# Substitutions in a nanobody against a UPF0033 domain-containing protein

The target was a UPF0033 domain-containing protein from Actinomycetes.

Target sequence: MSPPIGPVEDSDDPAPDLDARGLKCPLPVIRLARLARDLPAGTTLHVLADDPAAESDIPAWTRMRGHTVTLERRGGHTAYAVVLG

Starting nanobody, numbered sequentially along the chain: QVQLVESGGGLVQAGGSLRLSCAASRYLSSGLVAAWFRRAPGKEREFVAAINAAIDRTYYADSVKGRFTISRDHAKNTVSLQMNSLRPEDTAVYYCAITDLDSDEDPGDDDFYWGQGTRVTVSA

Predicted complex (target, then binder):
Amino acid sequence: MSPPIGPVEDSDDPAPDLDARGLKCPLPVIRLARLARDLPAGTTLHVLADDPAAESDIPAWTRMRGHTVTLERRGGHTAYAVVLG
Amino acid sequence: QVQLVESGGGLVQAGGSLRLSCAASRYLSSGLVAAWFRRAPGKEREFVAAINAAIDRTYYADSVKGRFTISRDHAKNTVSLQMNSLRPEDTAVYYCAITDLDSDEDPGDDDFYWGQGTRVTVSA
């Protein structure tokens, strides 16, 4: 995180539906799956995570569930846009 | 309700092996995530290993890589931790933890349902 420069460092990200920064895998995908469970197809979920393993876990989960995902690396974390199928 | 029973703990000399097992009271689905954690006396609980069956992935703490193997036996509805080349610093109570990504049951504020633990003691 970048508190000394102020809170501007994450300003390009929308407010996430799930903020999983600080969580080690497999926790980010567990929390994402629970969030997604009761939401309709077509919903977009914004997820932040900083464990590098999440860049494998989240896409693999989306393939298993018929969702899609795009990701963009930021400084210090990765932002995911998950569209539920 | 998910209930977990760990087994396989015991006393072993350094360099030895033990196999821990965790049996769940409900079936283990393709959405299973299972983990082992441990707590040594006077220390916080620490992650040991996990298997995410939904995405066919395993995870290991650096301190156990190459020595411990997590696996599941779908037919027996169990998750196991094979512990080889044991060291005195592996002495701890080991806890099984599971969740099911496809289940409509939720462990509430925890990420996992937890077992009661099985004691492993590794003598020098």
């Amino acid at each position: 995180m970048s508190p000394p420069i102020g809170p501007v460092e994450d300003s390009d990200d929308p407010a996430p539906d799930l903020d999983a920064r600080g969580l080690k895998c497999p926790l980010p995908v567990i929390r994402l799956a629970r969030l997604a469970r009761d939401l309709p197809a077509g919903t977009t979920l914004h997820v932040l995570a900083d464990d590098p393993a999440a860049e494998s876990d989240i896409p693999a989960w989306t393939r298993m569930r018929g969702h899609t995902v795009t990701l963009e690396r930021r400084g210090g974390h990765t932002a995911y846009a998950v569209v539920l199928g | 309700q998910v209930q977990l029973v760990e087994s396989g703990g015991g006393l072993v000399q350094a360099g030895g092996s033990l196999r821990l097992s965790c049996a769940a009271s409900r079936y283990l689905s393709s959405g299973l995530v299972a983990a082992w954690f441990r707590r040594a006396p006077g220390k916080e609980r620490e992650f040991v290993a996990a298997i995410n069956a939904a995405i066919d992935r395993t995870y290991y703490a650096d301190s156990v890589k190459g020595r411990f193997t997590i696996s599941r036996d779908h037919a027996k509805n169990t998750v196991s931790l094979q512990m080889n080349s044991l060291r005195p610093e592996d002495t701890a109570v080991y806890y099984c933890a599971i969740t099911d990504l496809d289940s409509d049951e939720d462990p509430g504020d925890d990420d996992f349902y937890w077992g009661q633990g099985t004691r492993v003691t590794v003598s020098a």

All structures and outcomes described here were computed by a structure prediction model, not measured, and real binding may differ.

## F112M

The first design, F112M in CDR3, was inferior by the score to the starting nanobody, which remained the incumbent. Binder Phe112 had rested against Leu27 and Ile30 on a target helix. The methionine variant could not be placed reliably, so its contacts were unknown, but a flexible chain may have covered this hydrophobic patch less well than a ring.

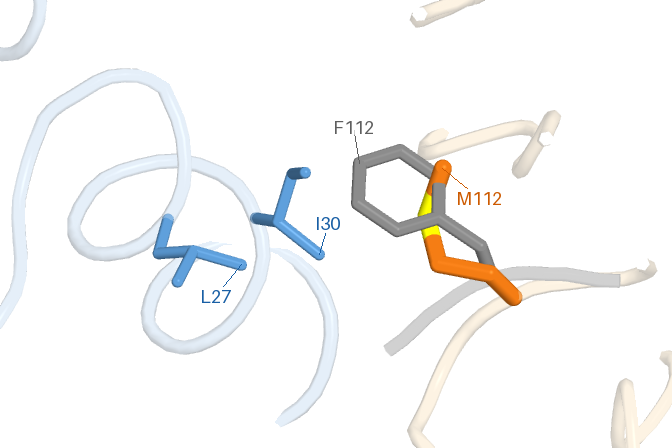
F112M overlaid on the earlier pose, with the old side chain gray, the new one orange, and target Leu27 and Ile30 blue. Dashes in these pictures mark polar contacts in a single prediction; a bond that most other predictions lack is treated as absent in the text.

## T99V

T99V in CDR3 scored about level with the incumbent and was not kept. Binder Thr99 had touched target Ile30 and hydrogen-bonded to target Arg34. Valine, similar in shape but lacking the hydroxyl, kept only the Ile30 contact. Arg34 gained a backbone hydrogen bond with binder Gly108 and a salt bridge with binder Asp111, which may have offset the loss.

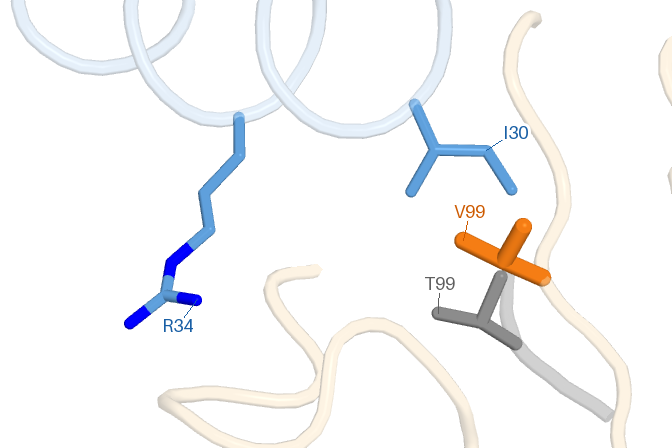
T99V beside target Ile30 and Arg34.

## R57Y+T99D+D111W+F112I

Combining R57Y+T99D+D111W+F112I gave a design inferior by the score. Two salt bridges lost their binder partners: Arg57 had paired with target Asp57, and Asp111 with target Arg31. Binder Thr99 and Phe112, both against target Ile30, changed too. No dependable pose emerged, and no single substitution could be blamed.

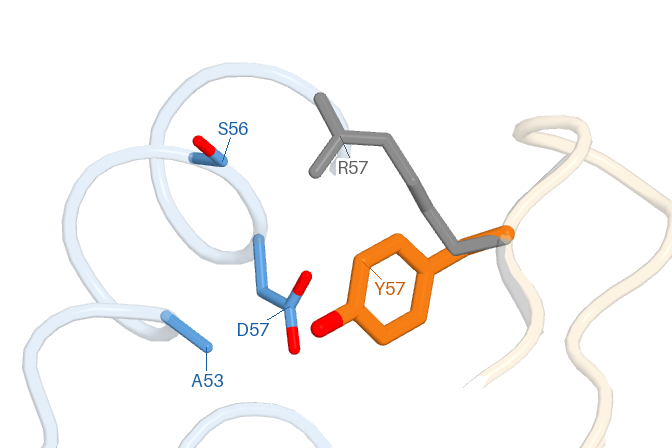
R57Y superimposed on the earlier pose, near target Ala53, Ser56 and Asp57.

## F112S

By the score, F112S was far inferior to the incumbent. Small, polar serine offered little to replace the ring against target Leu27 and Ile30, and the model could not settle on a complex. Together with the milder setback for methionine, this suggested that the position needed hydrophobic bulk.

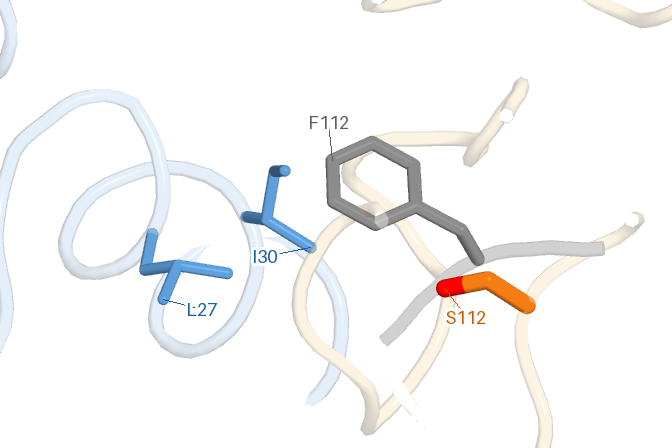
F112S laid onto the earlier pose, with target Leu27 and Ile30.

## R57K+Y59L+D106N+P107V

The design with R57K+Y59L+D106N+P107V proved far inferior by the score. In the incumbent's CDR2, Arg57 and Tyr59 had both engaged target Asp57, with the tyrosine also covering target Cys25 and Pro26. In CDR3, Asp106 had formed a salt bridge with target Arg34, and Pro107 had leaned on that arginine. The variant's placement was uncertain, and disturbance of either loop could have been responsible.

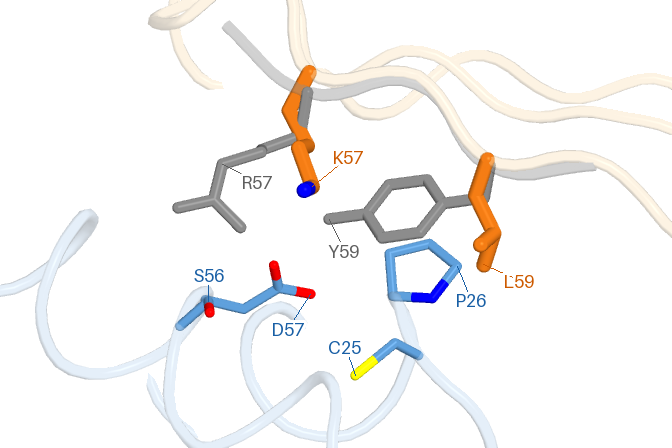
Y59L and R57K on the earlier pose, with target Cys25, Pro26, Ser56 and Asp57.

## V33E

V33E in CDR1 was far inferior by the score. Binder Val33 had nestled against target Pro26 and Ile30, and the glutamate variant had no trustworthy pose. Burying a carboxylate against nonpolar side chains strips away its water without supplying a partner, which probably explained the result.

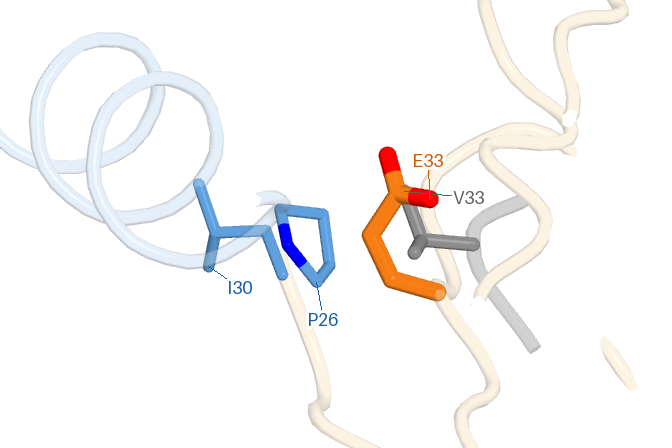
V33E next to target Pro26 and Ile30.

## D102S

With D102S in CDR3, the design was superior by the score and became the incumbent. Binder Asp102 had formed a salt bridge with target Arg65, whereas serine lay against target Met64. Neighboring binder Leu101 exchanged target Ala33 for Val29 and gained a backbone hydrogen bond to target Trp61.

In CDR2, Ile55 left target Ala60, and Arg57 traded its salt bridge with target Asp57 for contact with target Ala53. The small, neutral serine seemed to let CDR3 settle in a way that outweighed the lost charge pairs.

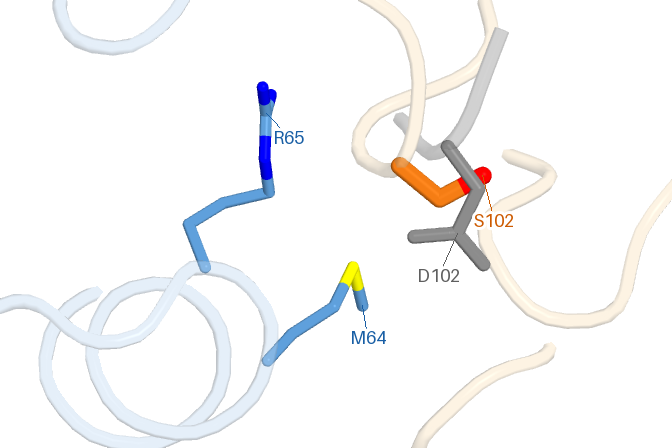
D102S with target Met64 and Arg65, the old binder overlaid on the new pose.

## D104P

D104P left the design inferior by the score to the new incumbent. Binder Asp104 had been the salt-bridge partner of target Arg65 in that design. Proline, which has no charge and restricts the backbone, touched target Arg37 instead, and binder Gly108 lost its backbone hydrogen bond to target Arg34. Both losses plausibly contributed.

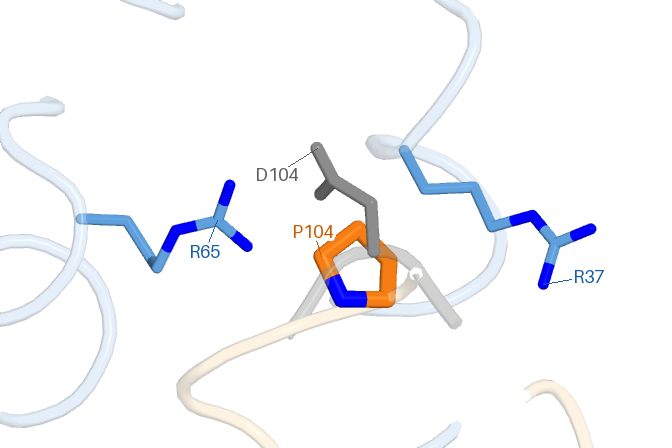
D104P near target Arg37 and Arg65.

## D104E

The substitution D104E was also inferior by the score. Glutamate preserved the salt bridge with target Arg65, while binder Leu101 gained contact with target Met64 and binder Arg57 left target Ala53. These contacts did not clearly explain the decline, although aspartate's shorter reach may have suited the site better.

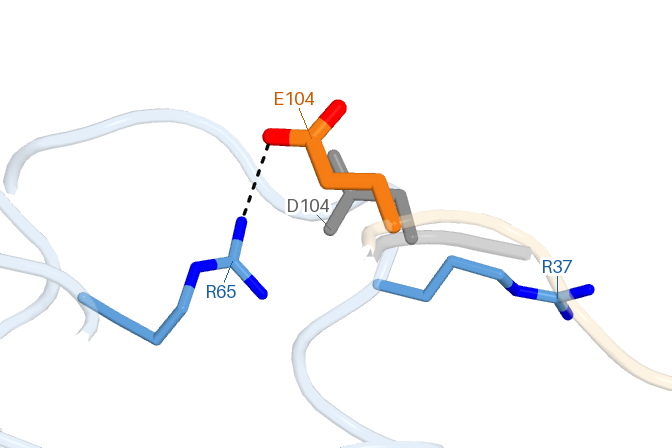
D104E with target Arg37 and Arg65.

## T99L

T99L produced a design far inferior by the score. Binder Thr99 had sat against target Ile30, and with leucine the model found no convincing arrangement. Since valine had been tolerated earlier, the site probably had room for a compact, beta-branched residue but not a longer one.

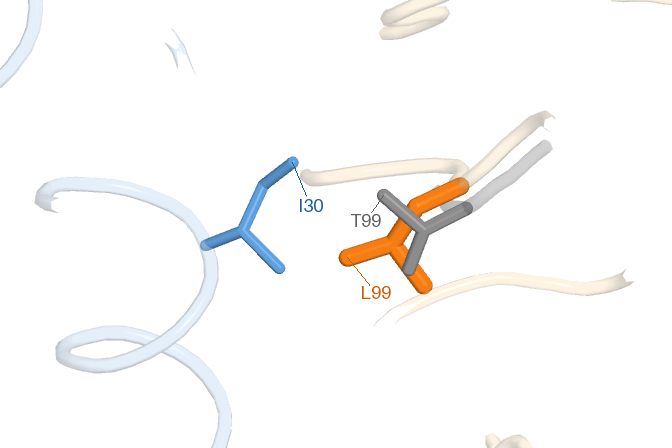
T99L beside target Ile30.

## D104Y

Against the incumbent, D104Y was far inferior by the score. Tyrosine lay along target Arg37 and Arg65 and hydrogen-bonded to the latter, but the salt bridge was gone, as was binder Arg57's contact with target Ala53. Aromatic packing apparently could not replace a short acidic side chain beside these arginines.

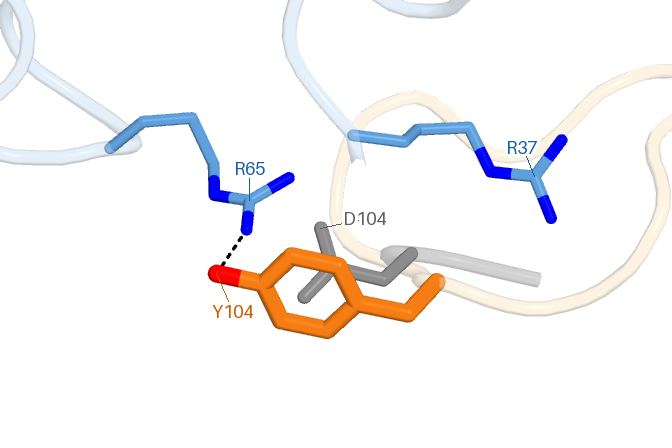
D104Y alongside target Arg37 and Arg65.

## T99S+S102N+D104L+F112R

Together, T99S+S102N+D104L+F112R made the design far inferior by the score. The substitutions removed the acid facing target Arg65, enlarged the residue against target Met64, and put a smaller residue and a charged one where Thr99 and Phe112 had met target Ile30. The pose was unreliable. Earlier designs made positions 104 and 112 plausible causes, but neither was isolated here.

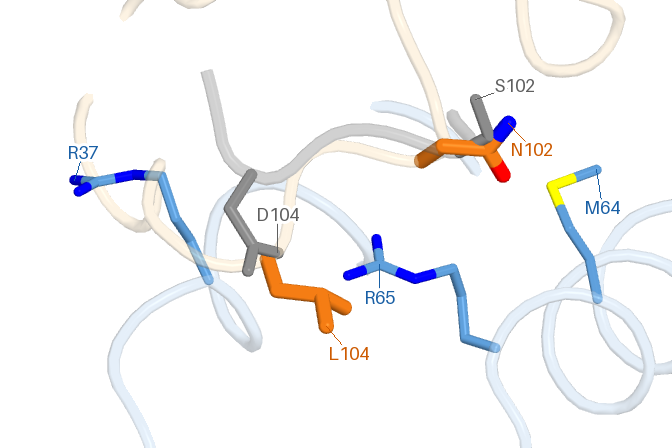
D104L and S102N overlaid on the earlier pose, with target Arg37, Met64 and Arg65.

## Y59F+D106G+G108A+F112M

Y59F+D106G+G108A+F112M came out inferior by the score. Without its hydroxyl, binder residue 59 lost the hydrogen bond to target Asp57, and its ring met target Cys25 and Ala53 rather than Cys25, Pro26 and Asp57. Binder Gly106 only grazed target Arg37, where aspartate had made a salt bridge.

Binder Ala108 retained the backbone hydrogen bond to target Arg34, and Met112 still reached target Ile30. New hydrogen bonds joined binder Asn52 to target Asp57 and binder Pro107 to target Arg37, but apparently did not compensate for the combined losses.

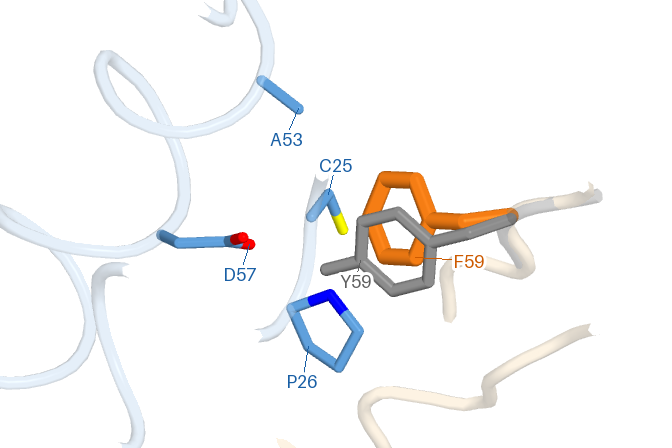
Y59F among target Cys25, Pro26, Ala53 and Asp57.

## D106I

D106I was superior by the score and was carried forward with D102S. Binder Asp106 had paired with target Arg37. Isoleucine instead packed against target Ala33 and Arg34 and held Arg37 through a backbone hydrogen bond. Covering the alanine and the nonpolar stem of Arg34 was probably worth more than the salt bridge, even though binder Phe47 and Arg57 lost touch with target Pro26 and Ala53, respectively.

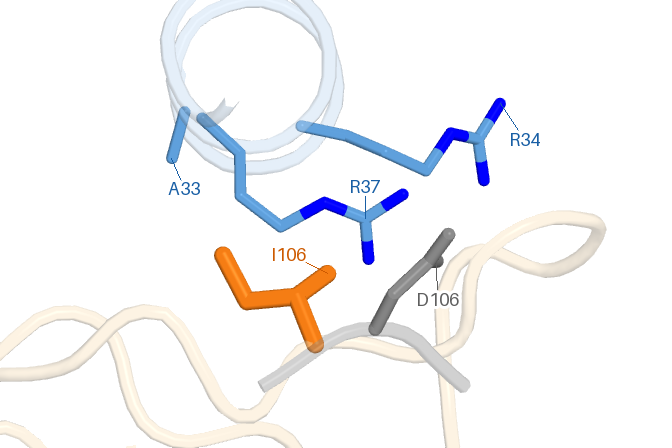
D106I with target Ala33, Arg34 and Arg37.

## S102D

The reversion S102D was far inferior by the score to the new incumbent. Aspartate left target Met64 and recovered its salt bridge with target Arg65, and binder Arg57 again paired with target Asp57. However, binder Leu101 lost its contact with target Val29 and its backbone hydrogen bond to target Trp61. This near mirror image of D102S supported the inference that the seating of Leu101 mattered more than those salt bridges.

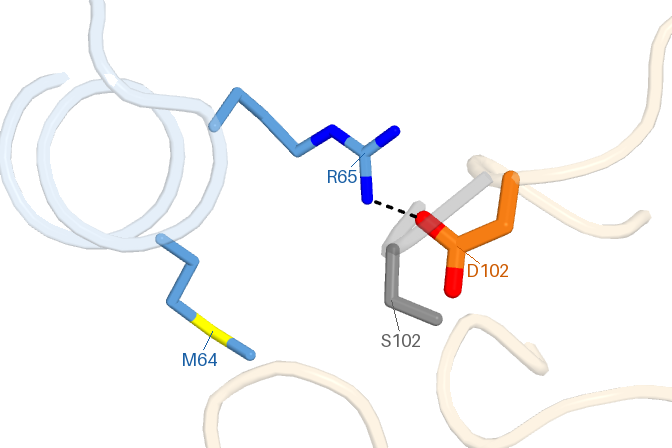
S102D near target Met64 and Arg65.

## L32I+A50E+N52L+E105D

The design carrying L32I+A50E+N52L+E105D was superior by the score and took over as the incumbent. In CDR2, Leu52 packed against target Asp57, which asparagine had only brushed. Binder Glu50 scarcely reached target Cys25 and Pro26, whereas alanine had rested on Pro26. Binder positions 32 and 105 made no consistent target contact before or after.

Elsewhere, binder Phe112 gained target Pro26, while binder Tyr59 lost target Cys25, Pro26 and its hydrogen bond to Asp57. The new packing may have helped, but the gain could be credited only to the whole set.

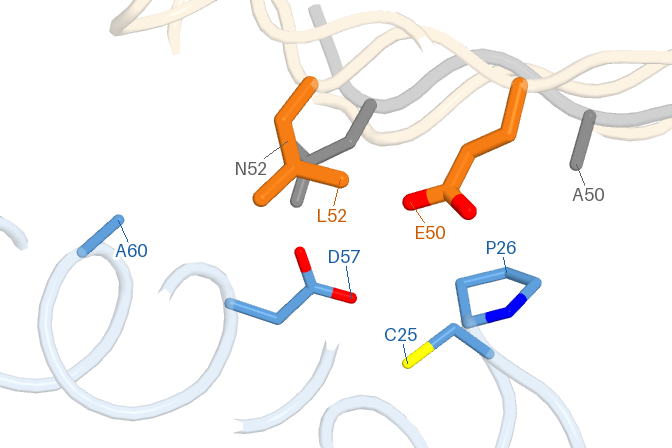
A50E and N52L with target Cys25, Pro26, Asp57 and Ala60.

## G31F

By the score, G31F in CDR1 was inferior to the incumbent. Binder Gly31 had hardly touched target Met64, while phenylalanine spread over target Ala60, Trp61 and Met64. The added contacts did not explain the result, though the loop may have depended on glycine's backbone freedom.

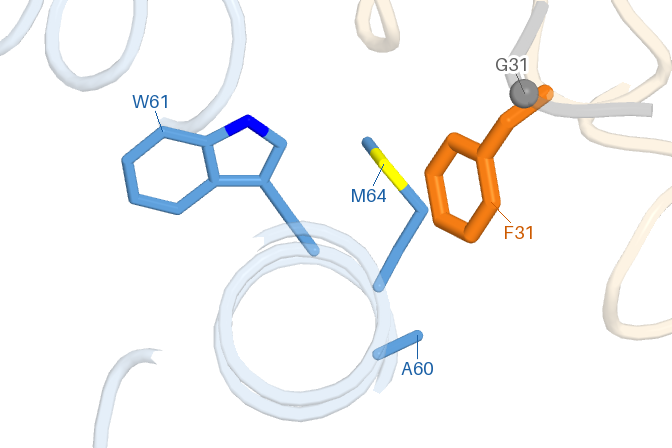
G31F beside target Ala60, Trp61 and Met64.

## P107D

P107D in CDR3 turned out far inferior by the score. Binder Pro107 had only skimmed target Arg34, and aspartate found no stable partner. Binder Asp110 also lost its backbone hydrogen bond to that arginine, suggesting that proline had served mainly to shape the loop for its neighbors.

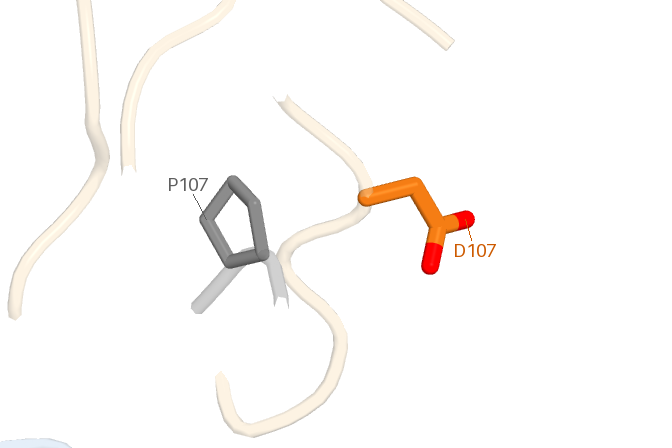
P107D, with no target residue close enough to be drawn.

## What this target wants from a binder

The best design carried L32I+A50E+N52L+D102S+E105D+D106I. It was far superior by the score to the starting nanobody, and its interface was predicted with confidence.

Final sequence: QVQLVESGGGLVQAGGSLRLSCAASRYLSSGIVAAWFRRAPGKEREFVAEILAAIDRTYYADSVKGRFTISRDHAKNTVSLQMNSLRPEDTAVYYCAITDLSSDDIPGDDDFYWGQGTRVTVSA

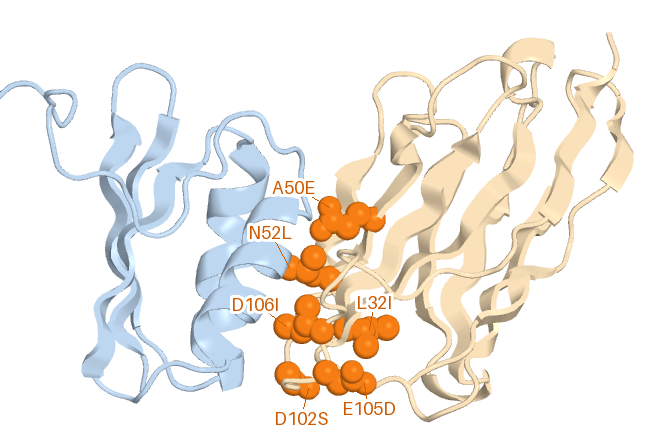
The whole final complex, with the target pale blue, the binder pale orange, and side chains that differ from the start as orange spheres.

The predictions favored a closely fitted, largely nonpolar cover over target Pro26, Val29 and Ile30, supplied by binder Val33, Thr99, Leu101 and Phe112. They preferred valine to an acid at 33, a compact beta-branched residue at 99, and an aromatic ring at 112.

Around that core, they favored a small, neutral Ser102 against target Met64, accompanied by Leu101's backbone hydrogen bond to target Trp61, and a hydrophobic Ile106 against target Ala33 and Arg34. Acidic side chains had specific places: binder Asp104 paired with target Arg65 and outscored every replacement tried, while binder Asp111, never changed alone, paired with target Arg31 and Arg34. In CDR2, Leu52 and Ile55 covered target Asp57 and Ala60, though their separate contributions were untested.

The predictions argued against glutamate at binder position 33, leucine at 99, aspartate at 102, and loss of the ring at 112. They also favored keeping binder Gly31 and Pro107, which may have shaped their loops despite little direct contact. An added salt bridge or a larger contact patch did not by itself improve predicted binding, so each substitution was best judged alongside what happened to its neighbors.